# Recognition of thymocyte nuclear protein 1 by a helical minibinder

A lone tryptophan, set in a loop beside glutamates and a lysine, marked one end of the binding site on thymocyte nuclear protein 1 from the palm family (Arecaceae). The site continued across several strands, and a 93-residue minibinder faced it with its second and third helices. All structures and binding outcomes described here came from a predictive model, and none was measured.

Target sequence: MGKRRYWLLKTEPKEWSWEDQRSNGGISQWDGVKNRQALNHMKAMRKGDRCFFYHSGPSNRRIVGVVEVTRPWYATSGEEGAVDVRELGEMRCPVHLKDIKAEAAMKGFALLRQPRLSVVPVPEGIWERLCEMGGGFADDGEPAEEEED

Starting binder: DSEEINREIRRFLERFSPEERRRLLRILLRFKALYLSSQKALFALNTRIRDKIDAGGEESISKEEKEFLEAYQALRKFRRFTIQVIKTLLELQ

Predicted complex (target, then binder):
């Protein structure tokens, strides 16, 4: 089995929050991405890949949870498309952008170098460090298989 | 293009009185709430149709199912537009 890839998905909480995701049964279509680089990242996602759920916007920018890709890229209209995701768990402690910026291990991380990129690849080492910073994510009745099988 | 559309929305909204903007805000917030109350059912139907496509290709679904998928994506686009107008109205308060 190939290595699971890791991503970060940005959403403004006023548009679609972690609470909205949970209220929708933990599932959603992730659509509306227009930036070419972000779309190329989405097209590279595979079923079972994990994504940080990241609250963006003018303030309180932070990682709040983890979702899993359940349906890889499909076309919705013309050149537009989506993936489907489901909730895996809430971060035990949200990981704030300010703390990410202060962490030496994050040097070169695309979240920091490309602040307007809404779908961000996350190298495995950075994924592991971010999970450590947040104390892992909640296990809602499943074993704690944080970032690997 | 998004930035230009947002500027046009702001210019248009600035032509209205504060009371007219508050009334529009109330209407759009009601639409947002209605959409949120319906979104589980809409997504469930979208998912069932997508599952059929995965299993048997696009020719495996009916005309009505194709029309629903199109309408669903249009509704999601309208929701995103509505949220942008709400944000602009809140900034103008």
């Amino acid at each position: 089995m190939g290595k699971r890839r890791y991503w970060l998905l940005k959403t403004e909480p006023k548009e679609w929050s972690w609470e909205d995701q949970r209220s929708n049964g933990g599932i959603s279509q992730w659509d509306g991405v227009k930036n070419r680089q972000a779309l190329n990242h989405m097209k590279a996602m595979r079923k079972g890949d994990r994504c940080f759920f990241y609250h963006s916007g003018p303030s309180n920018r932070r990682i709040v949870g983890v979702v899993e890709v359940t349906r890889p890229w499909y076309a919705t209209s013309g050149e537009e498309g989506a993936v489907d995701v489901r909730e895996l768990g809430e971060m035990r402690c949200p990981v704030h952008l300010k703390d990410i910026k202060a962490e030496a291990a994050m040097k070169g991380f695309a979240l920091l170098r490309q602040p307007r990129l809404s779908v961000v690849p996350v190298p495995e080492g950075i994924w592991e460090r971010l999970c450590e910073m947040g104390g892992g994510f909640a296990d809602d009745g499943e074993p704690a298989e944080e970032e690997e099988d | 293009d998004s930035e230009e559309i947002n500027r046009e929305i702001r210019r248009f909204l600035e032509r209205f009185s504060p009371e007219e903007r508050r009334r529009l805000l109330r209407i759009l917030l009601r639409f947002k709430a209605l959409y949120l109350s319906s979104q589980k059912a809409l997504f469930a139907l979208n998912t069932r149709i997508r599952d059929k496509i995965d299993a048997g290709g696009e020719e495996s679904i009916s005309k009505e199912e194709k029309e629903f998928l199109e309408a669903y994506q249009a509704l999601r686009k309208f929701r995103r537009f509505t949220i942008q107008v709400i944000k602009t109205l809140l900034e103008l308060q």

A script chose the mutations, and each mutant was made from, and compared with, the best design so far.

## 1. R50K

Arg50, on the binder's second helix, lay against the target's Arg71 and Tyr74 and hydrogen-bonded to the backbone of Ala75. With lysine there, computed binding fell sharply, and arginine was kept.

The model could not place the mutant reliably. Since lysine preserved the charge, the position probably depended on arginine's longer reach or its flat guanidinium group, which can both stack and donate hydrogen bonds.

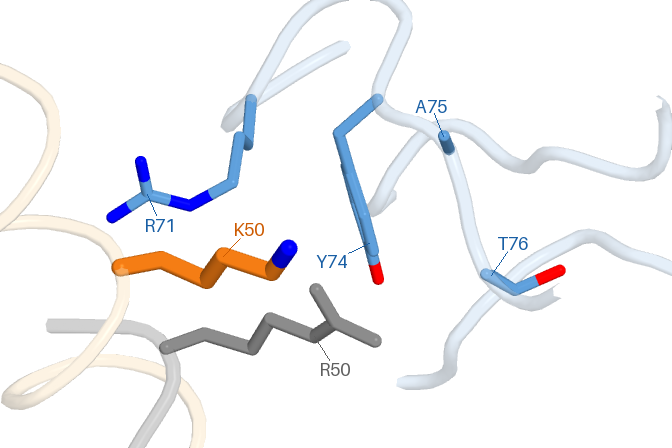
R50K, with the old side chain in gray, the new one in orange, and target residues Arg71, Tyr74 and Ala75 in blue. In every panel, a dashed line is a polar contact in that particular model; the discussion ignores those that don't recur across predictions.

## 2. R76E

On the third helix, binder Arg76 hydrogen-bonded to target Gln29 and formed a salt bridge with Asp31. Reversing its charge left predicted binding about the same, and the mutation was not adopted.

Glu76 found no lasting partner, and the binder shifted. Its Ser2 reached target Glu15, while its Phe43 left Ser28 and Gln29. The similar outcome may therefore have reflected a different arrangement making up for the lost contacts.

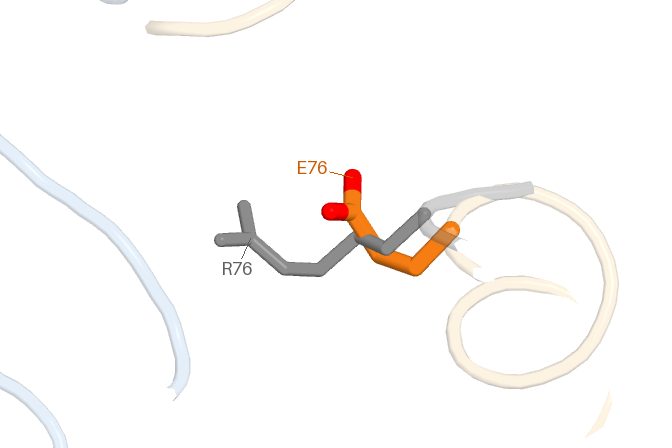
R76E, with the old binder laid onto the new pose and no target residue near enough to draw.

## 3. K40I/D51N/Y72K/R76M

Binder Lys40 hydrogen-bonded to the backbone of target Ser23 and rested on Asn24, while Asp51 paired with target Arg71. Tyr72 grazed target Gln29, and Arg76 held both Gln29 and Asp31. The mutant was far less likely to bind, by the model, and was discarded.

No dependable pose emerged. Removing salt bridges from both helices was a plausible cause, though no single mutation could be blamed.

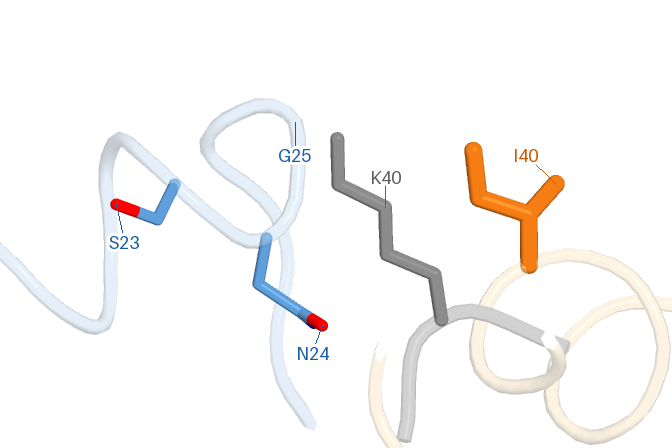
K40I beside target Ser23, Asn24 and Gly25.

## 4. L36Q/T47V/R50W/R80F

The binder's Leu36 and Thr47 only brushed target Asp20 and Arg71, respectively. Arg50 lay on target Arg71 and Tyr74, and Arg80 paired with target Asp31. Together the mutations gave a much poorer predicted binder, so the starting design stood.

The mutant's placement was uncertain. Losing Arg50 may have been enough, as the first mutant suggested, but phenylalanine also could not replace Arg80's charge pairing.

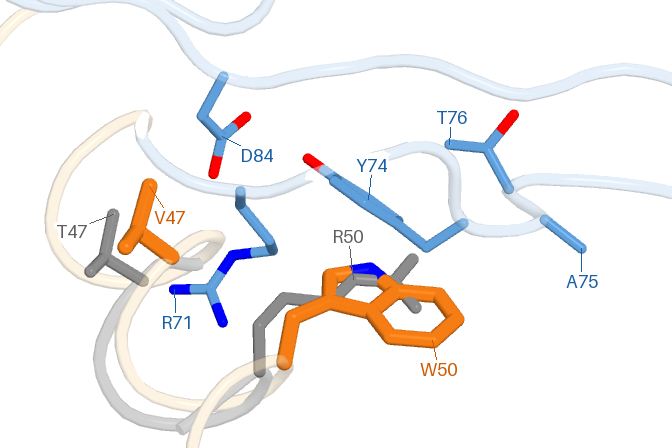
R50W and T47V laid onto the earlier pose, near target Arg71, Tyr74 and Asp84.

## 5. K40E/F43L/D54Q/Y72F

Binder Phe43 nestled among target Ile27, Ser28, Gln29 and Asp84. Lys40 met target Ser23 and Asn24, Asp54 paired with target Arg71, and Tyr72 skimmed target Gln29. The modelled interaction became far weaker, and none of the mutations was retained.

Without a reliable complex to inspect, the cause remained open. Loss of the Phe43 ring and loss of the Asp54 salt bridge were both candidates.

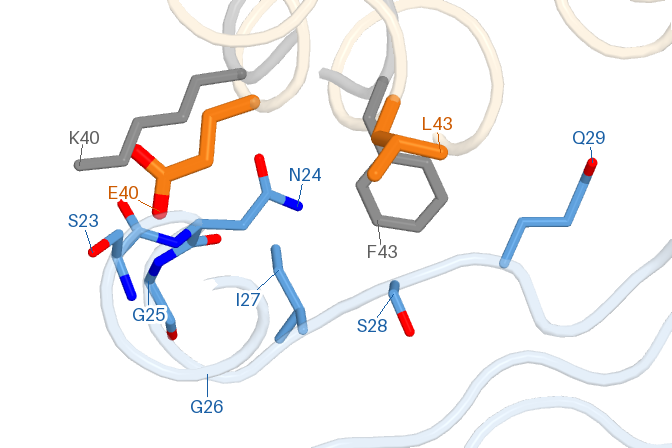
F43L and K40E laid onto the earlier pose, along target residues Ser23 to Gln29.

## 6. Q39E

Gln39, on the binder's second helix, touched target Trp16 and Asn24. Glutamate made a better predicted binder, which became the best design so far.

Glu39 kept only the Asn24 contact, but binder Leu36 and Arg79 now reached Trp16, and Leu90 met target Lys14. The new charge formed no salt bridge, so the benefit may have come indirectly, from closer seating against the tryptophan loop.

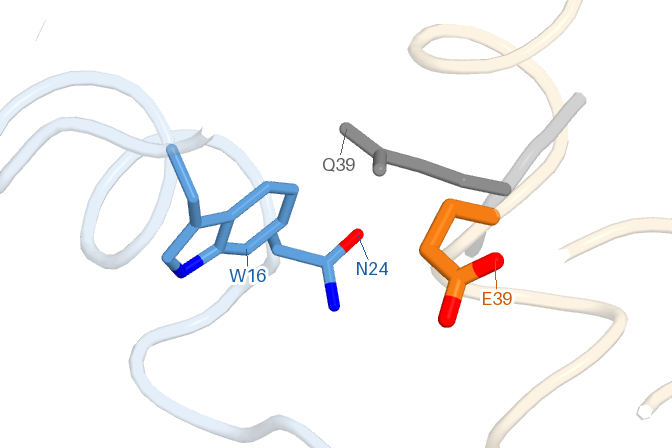
Q39E with target Trp16 and Asn24.

## 7. E39L

The binder's new Glu39 rested against target Asn24. Computed binding went down when leucine took its place, and glutamate stayed.

Leu39 touched both Trp16 and Asn24, as glutamine had, while the contacts just gained by binder Leu36, Arg79 and Leu90 disappeared. A nonpolar contact with the tryptophan apparently did not repay those wider losses.

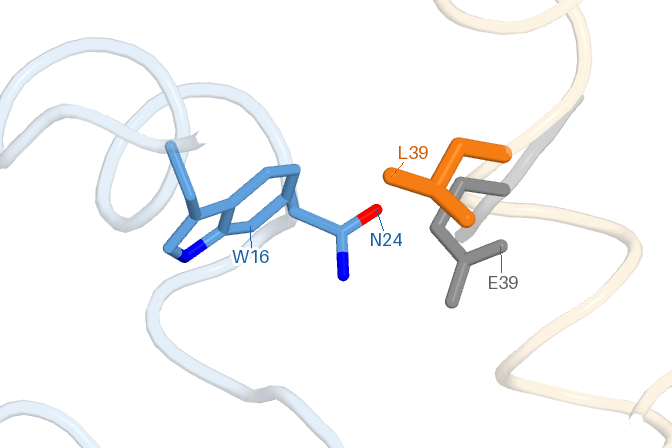
E39L with target Trp16 and Asn24.

## 8. F43Y

This mutation added a hydroxyl to the binder ring that sat on target Ile27, Ser28, Gln29 and Asp84. It was expected to hurt binding badly and was rejected.

Tyr43 nevertheless hydrogen-bonded to Asp84 and the Ser28 backbone, although binder Glu39 lost target Asn24. These contacts did not explain so large a drop. One possibility was that the new bonds failed to offset the cost of fitting a hydroxyl in and stripping away its water.

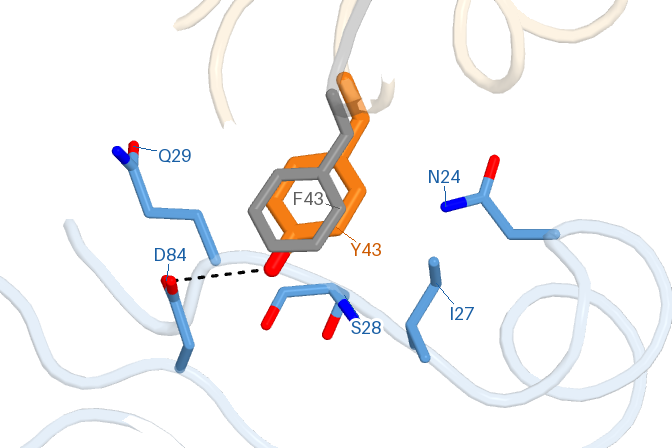
F43Y among target Ile27, Ser28, Gln29 and Asp84.

## 9. R50I

Binder Arg50 still lay against target Arg71 and Tyr74 and bonded to the Ala75 backbone. Isoleucine left the design far less likely to bind, by the model, so arginine remained.

Ile50 touched Arg71 and Tyr74 but could not make the hydrogen bond, and binder Leu90 lost target Lys14. Taken with R50K, this suggested that neither nonpolar packing nor charge alone could substitute for arginine.

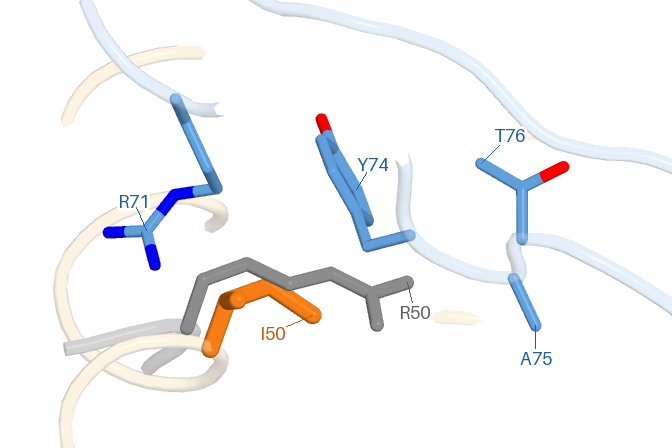
R50I facing target Arg71, Tyr74 and Ala75.

## 10. E39K/F43Y/R50Y/K77Y

Binder Glu39 touched target Asn24, Phe43 covered the target strand around Ser28, and Arg50 met target Arg71 and Tyr74. Lys77 hydrogen-bonded to target Ser77 and paired with Glu80. Predicted binding dropped steeply, and the mutant was set aside.

The model settled on no trustworthy pose. F43Y had been damaging alone, as had other replacements of Arg50, making those positions the likeliest contributors.

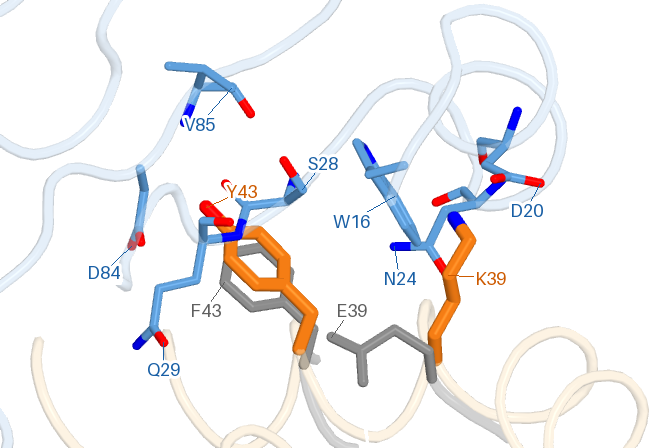
F43Y and E39K laid onto the earlier pose, near target Trp16, Asn24, Gln29 and Asp84.

## 11. K32R

Lys32, on the binder's second helix, hydrogen-bonded to the backbone of target Lys14. With arginine, the modelled interaction was essentially unchanged, and lysine was retained.

Arg32 preserved that bond and added a salt bridge to target Asp20. Meanwhile, binder Glu39 and Arg79 parted from target Asn24 and Trp16, respectively, so gains and losses may have cancelled.

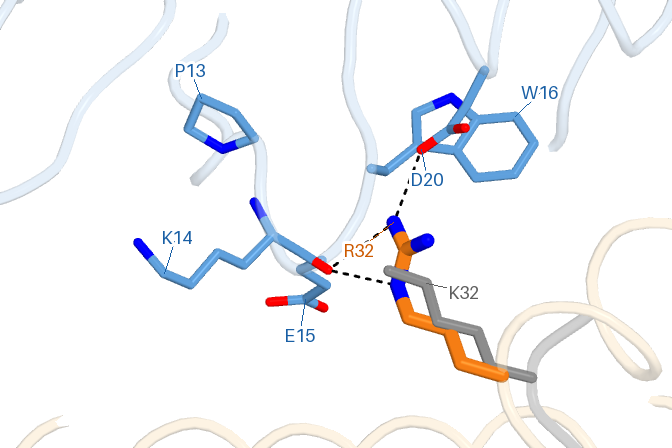
K32R near target Lys14, Trp16 and Asp20.

## 12. L36I

Binder Leu36 leaned on target Trp16 and Asp20. Its isomer isoleucine gave a poorer predicted binder and was not carried forward.

Ile36 kept both partners, and binder Glu39 even gained contact with Trp16, so the contacts offered no explanation. Branching next to the backbone, which suits helices less well, may have played a part.

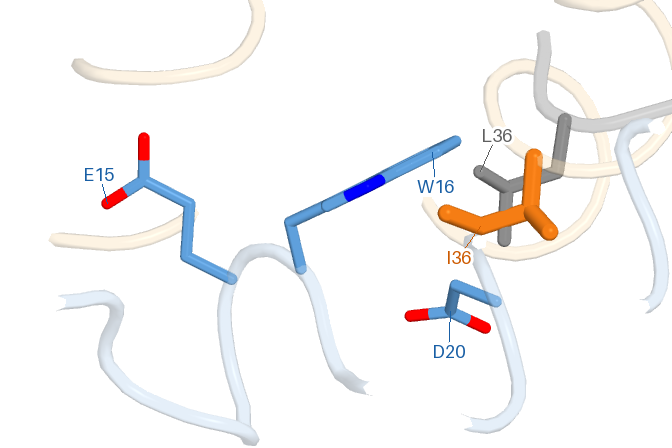
L36I beside target Glu15, Trp16 and Asp20.

## 13. E39Q/K40E/Q73E/L90K

Binder Glu39 and Lys40 both touched target Asn24. Gln73 hydrogen-bonded to target Gln29 and lay on Thr76, while Leu90 met target Lys14. Computed binding went down heavily, leaving the best design so far unchanged.

The binder moved, and its Lys32 and Leu36 lost their holds on target Lys14 and Trp16. Gln39 now touched target Ile27, while Glu40 and Lys90 had no stable partners. Glu73 sat near target Asp31 and Glu80, so charge repulsion probably contributed, although it was not tested separately.

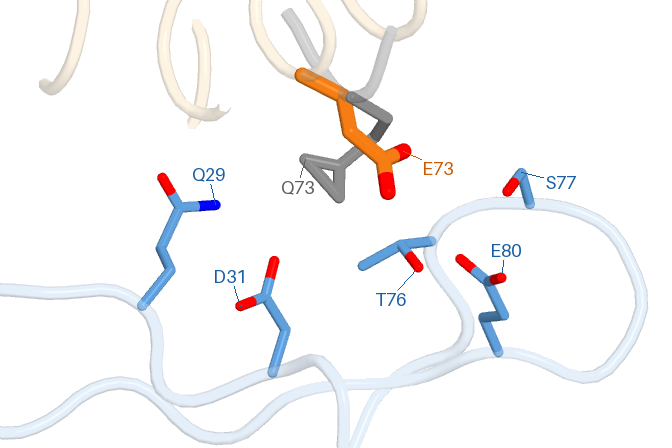
Q73E with target Gln29, Asp31, Thr76 and Glu80.

## 14. F16L/I83V/K87M/L90E

The binder's Phe16 lay in a loop with no persistent target contact. Along its third helix, Ile83 touched target Glu15, Lys87 paired with target Glu12, and Leu90 rested on target Lys14. The modelled interaction grew stronger, and this mutant became the best design so far.

Leu16 stayed out of the interface, and Val83 kept the Glu15 contact. Met87 gave up the salt bridge to lie along Glu12 and Lys14, while Glu90 formed a new one with Lys14. Binder Glu39 and Arg80 also gained packing with target Trp16 and Glu15, respectively. A better fit around Lys14 was a reasonable explanation, but the credit belonged to the set as a whole.

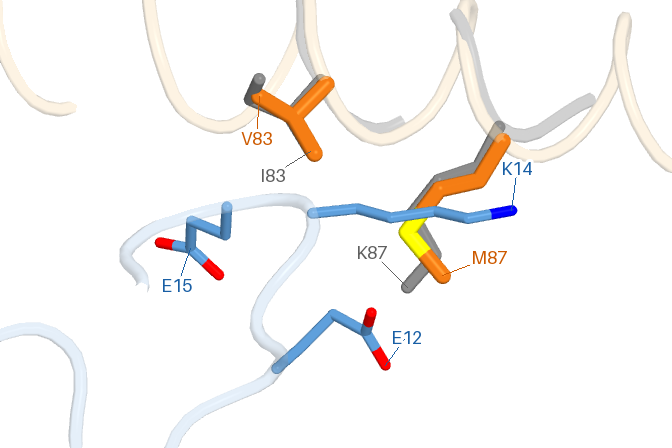
I83V and K87M against target Glu12, Lys14 and Glu15.

## 15. R26E/S37A/E39Q/R79Y

Binder Arg26 and Ser37 had no regular target partners. Glu39 touched target Trp16 and Asn24, and Arg79 also lay on that tryptophan. The mutant was about as likely to bind, by the model, and was not adopted.

Glu26 and Ala37 remained unengaged, Gln39 kept only Trp16, and Tyr79 lay against target Glu15, bonding to its backbone. Either Glu39 mattered less in this background or the other mutations compensated for its loss.

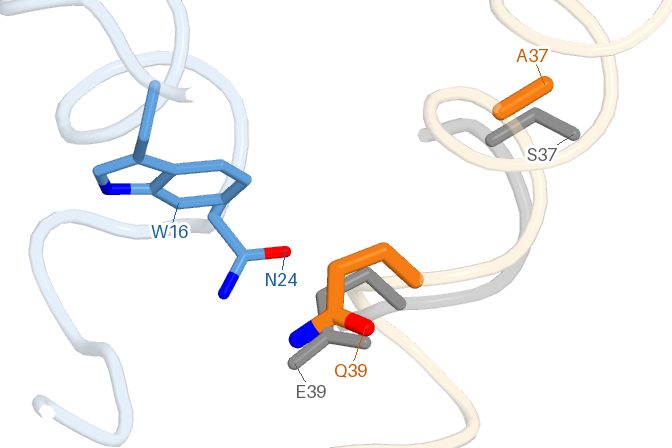
E39Q and S37A with target Trp16 and Asn24.

## 16. N46H/D54A/Q73M/R76I

Binder Asn46 lightly touched target Gln29 and Tyr74, and Asp54 paired with target Arg71. Gln73 and Arg76 both hydrogen-bonded to target Gln29, with Arg76 also bridging to Asp31. The result was a far poorer predicted binder, which was discarded.

His46 gained hydrogen bonds to target Tyr74 and Asp84, but Ala54 and Ile76 scarcely reached the old partners, and Met73 kept only packing with target Thr76. Binder Lys32 and Leu36 also lost their contacts. The combined loss of polar interactions probably outweighed whatever histidine added.

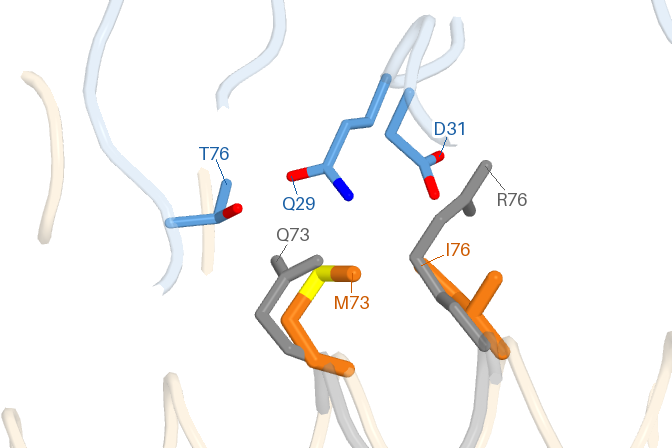
Q73M and R76I near target Gln29, Asp31 and Thr76.

## The final design and the target's preferences

The best design overall was mutant 14, carrying F16L/Q39E/I83V/K87M/L90E. It was a far better predicted binder than the starting design, and its interface was modelled with confidence.

Final binder: DSEEINREIRRFLERLSPEERRRLLRILLRFKALYLSSEKALFALNTRIRDKIDAGGEESISKEEKEFLEAYQALRKFRRFTVQVIMTLEELQ

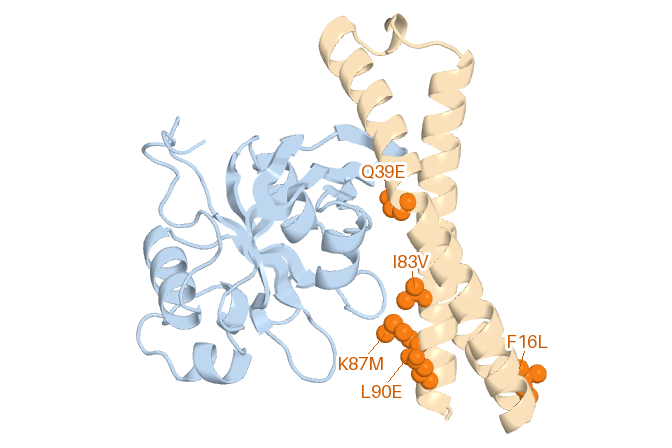
The final complex, with the target in pale blue, the binder in pale orange, and side chains that differ from the start as orange spheres.

Against the target's strands, the predictions most clearly favored phenylalanine at binder position 43 and arginine at 50. Around them, binder Asp51 and Asp54 paired with target Arg71, binder Gln73 and Arg76 bonded to target Gln29, and binder Arg76, Lys77 and Arg80 supplied positive charge for target Asp31 and Glu80. Support for these polar positions, and for binder Lys40, came from combined mutations, and Arg76 alone could be replaced at no clear predicted cost, with a shift in pose.

At the tryptophan loop, the predictions favored leucine at binder position 36 and glutamate at 39, although glutamine served equally in one combination. They also favored Val83, Met87 and Glu90 opposite target Glu15, Glu12 and Lys14, tested only together and alongside F16L.

The changes to avoid, by the model, were tyrosine at binder position 43, replacement of Arg50, isoleucine at 36 and leucine at 39. An acid at 73 and the removal of several polar contacts at once were also suspect.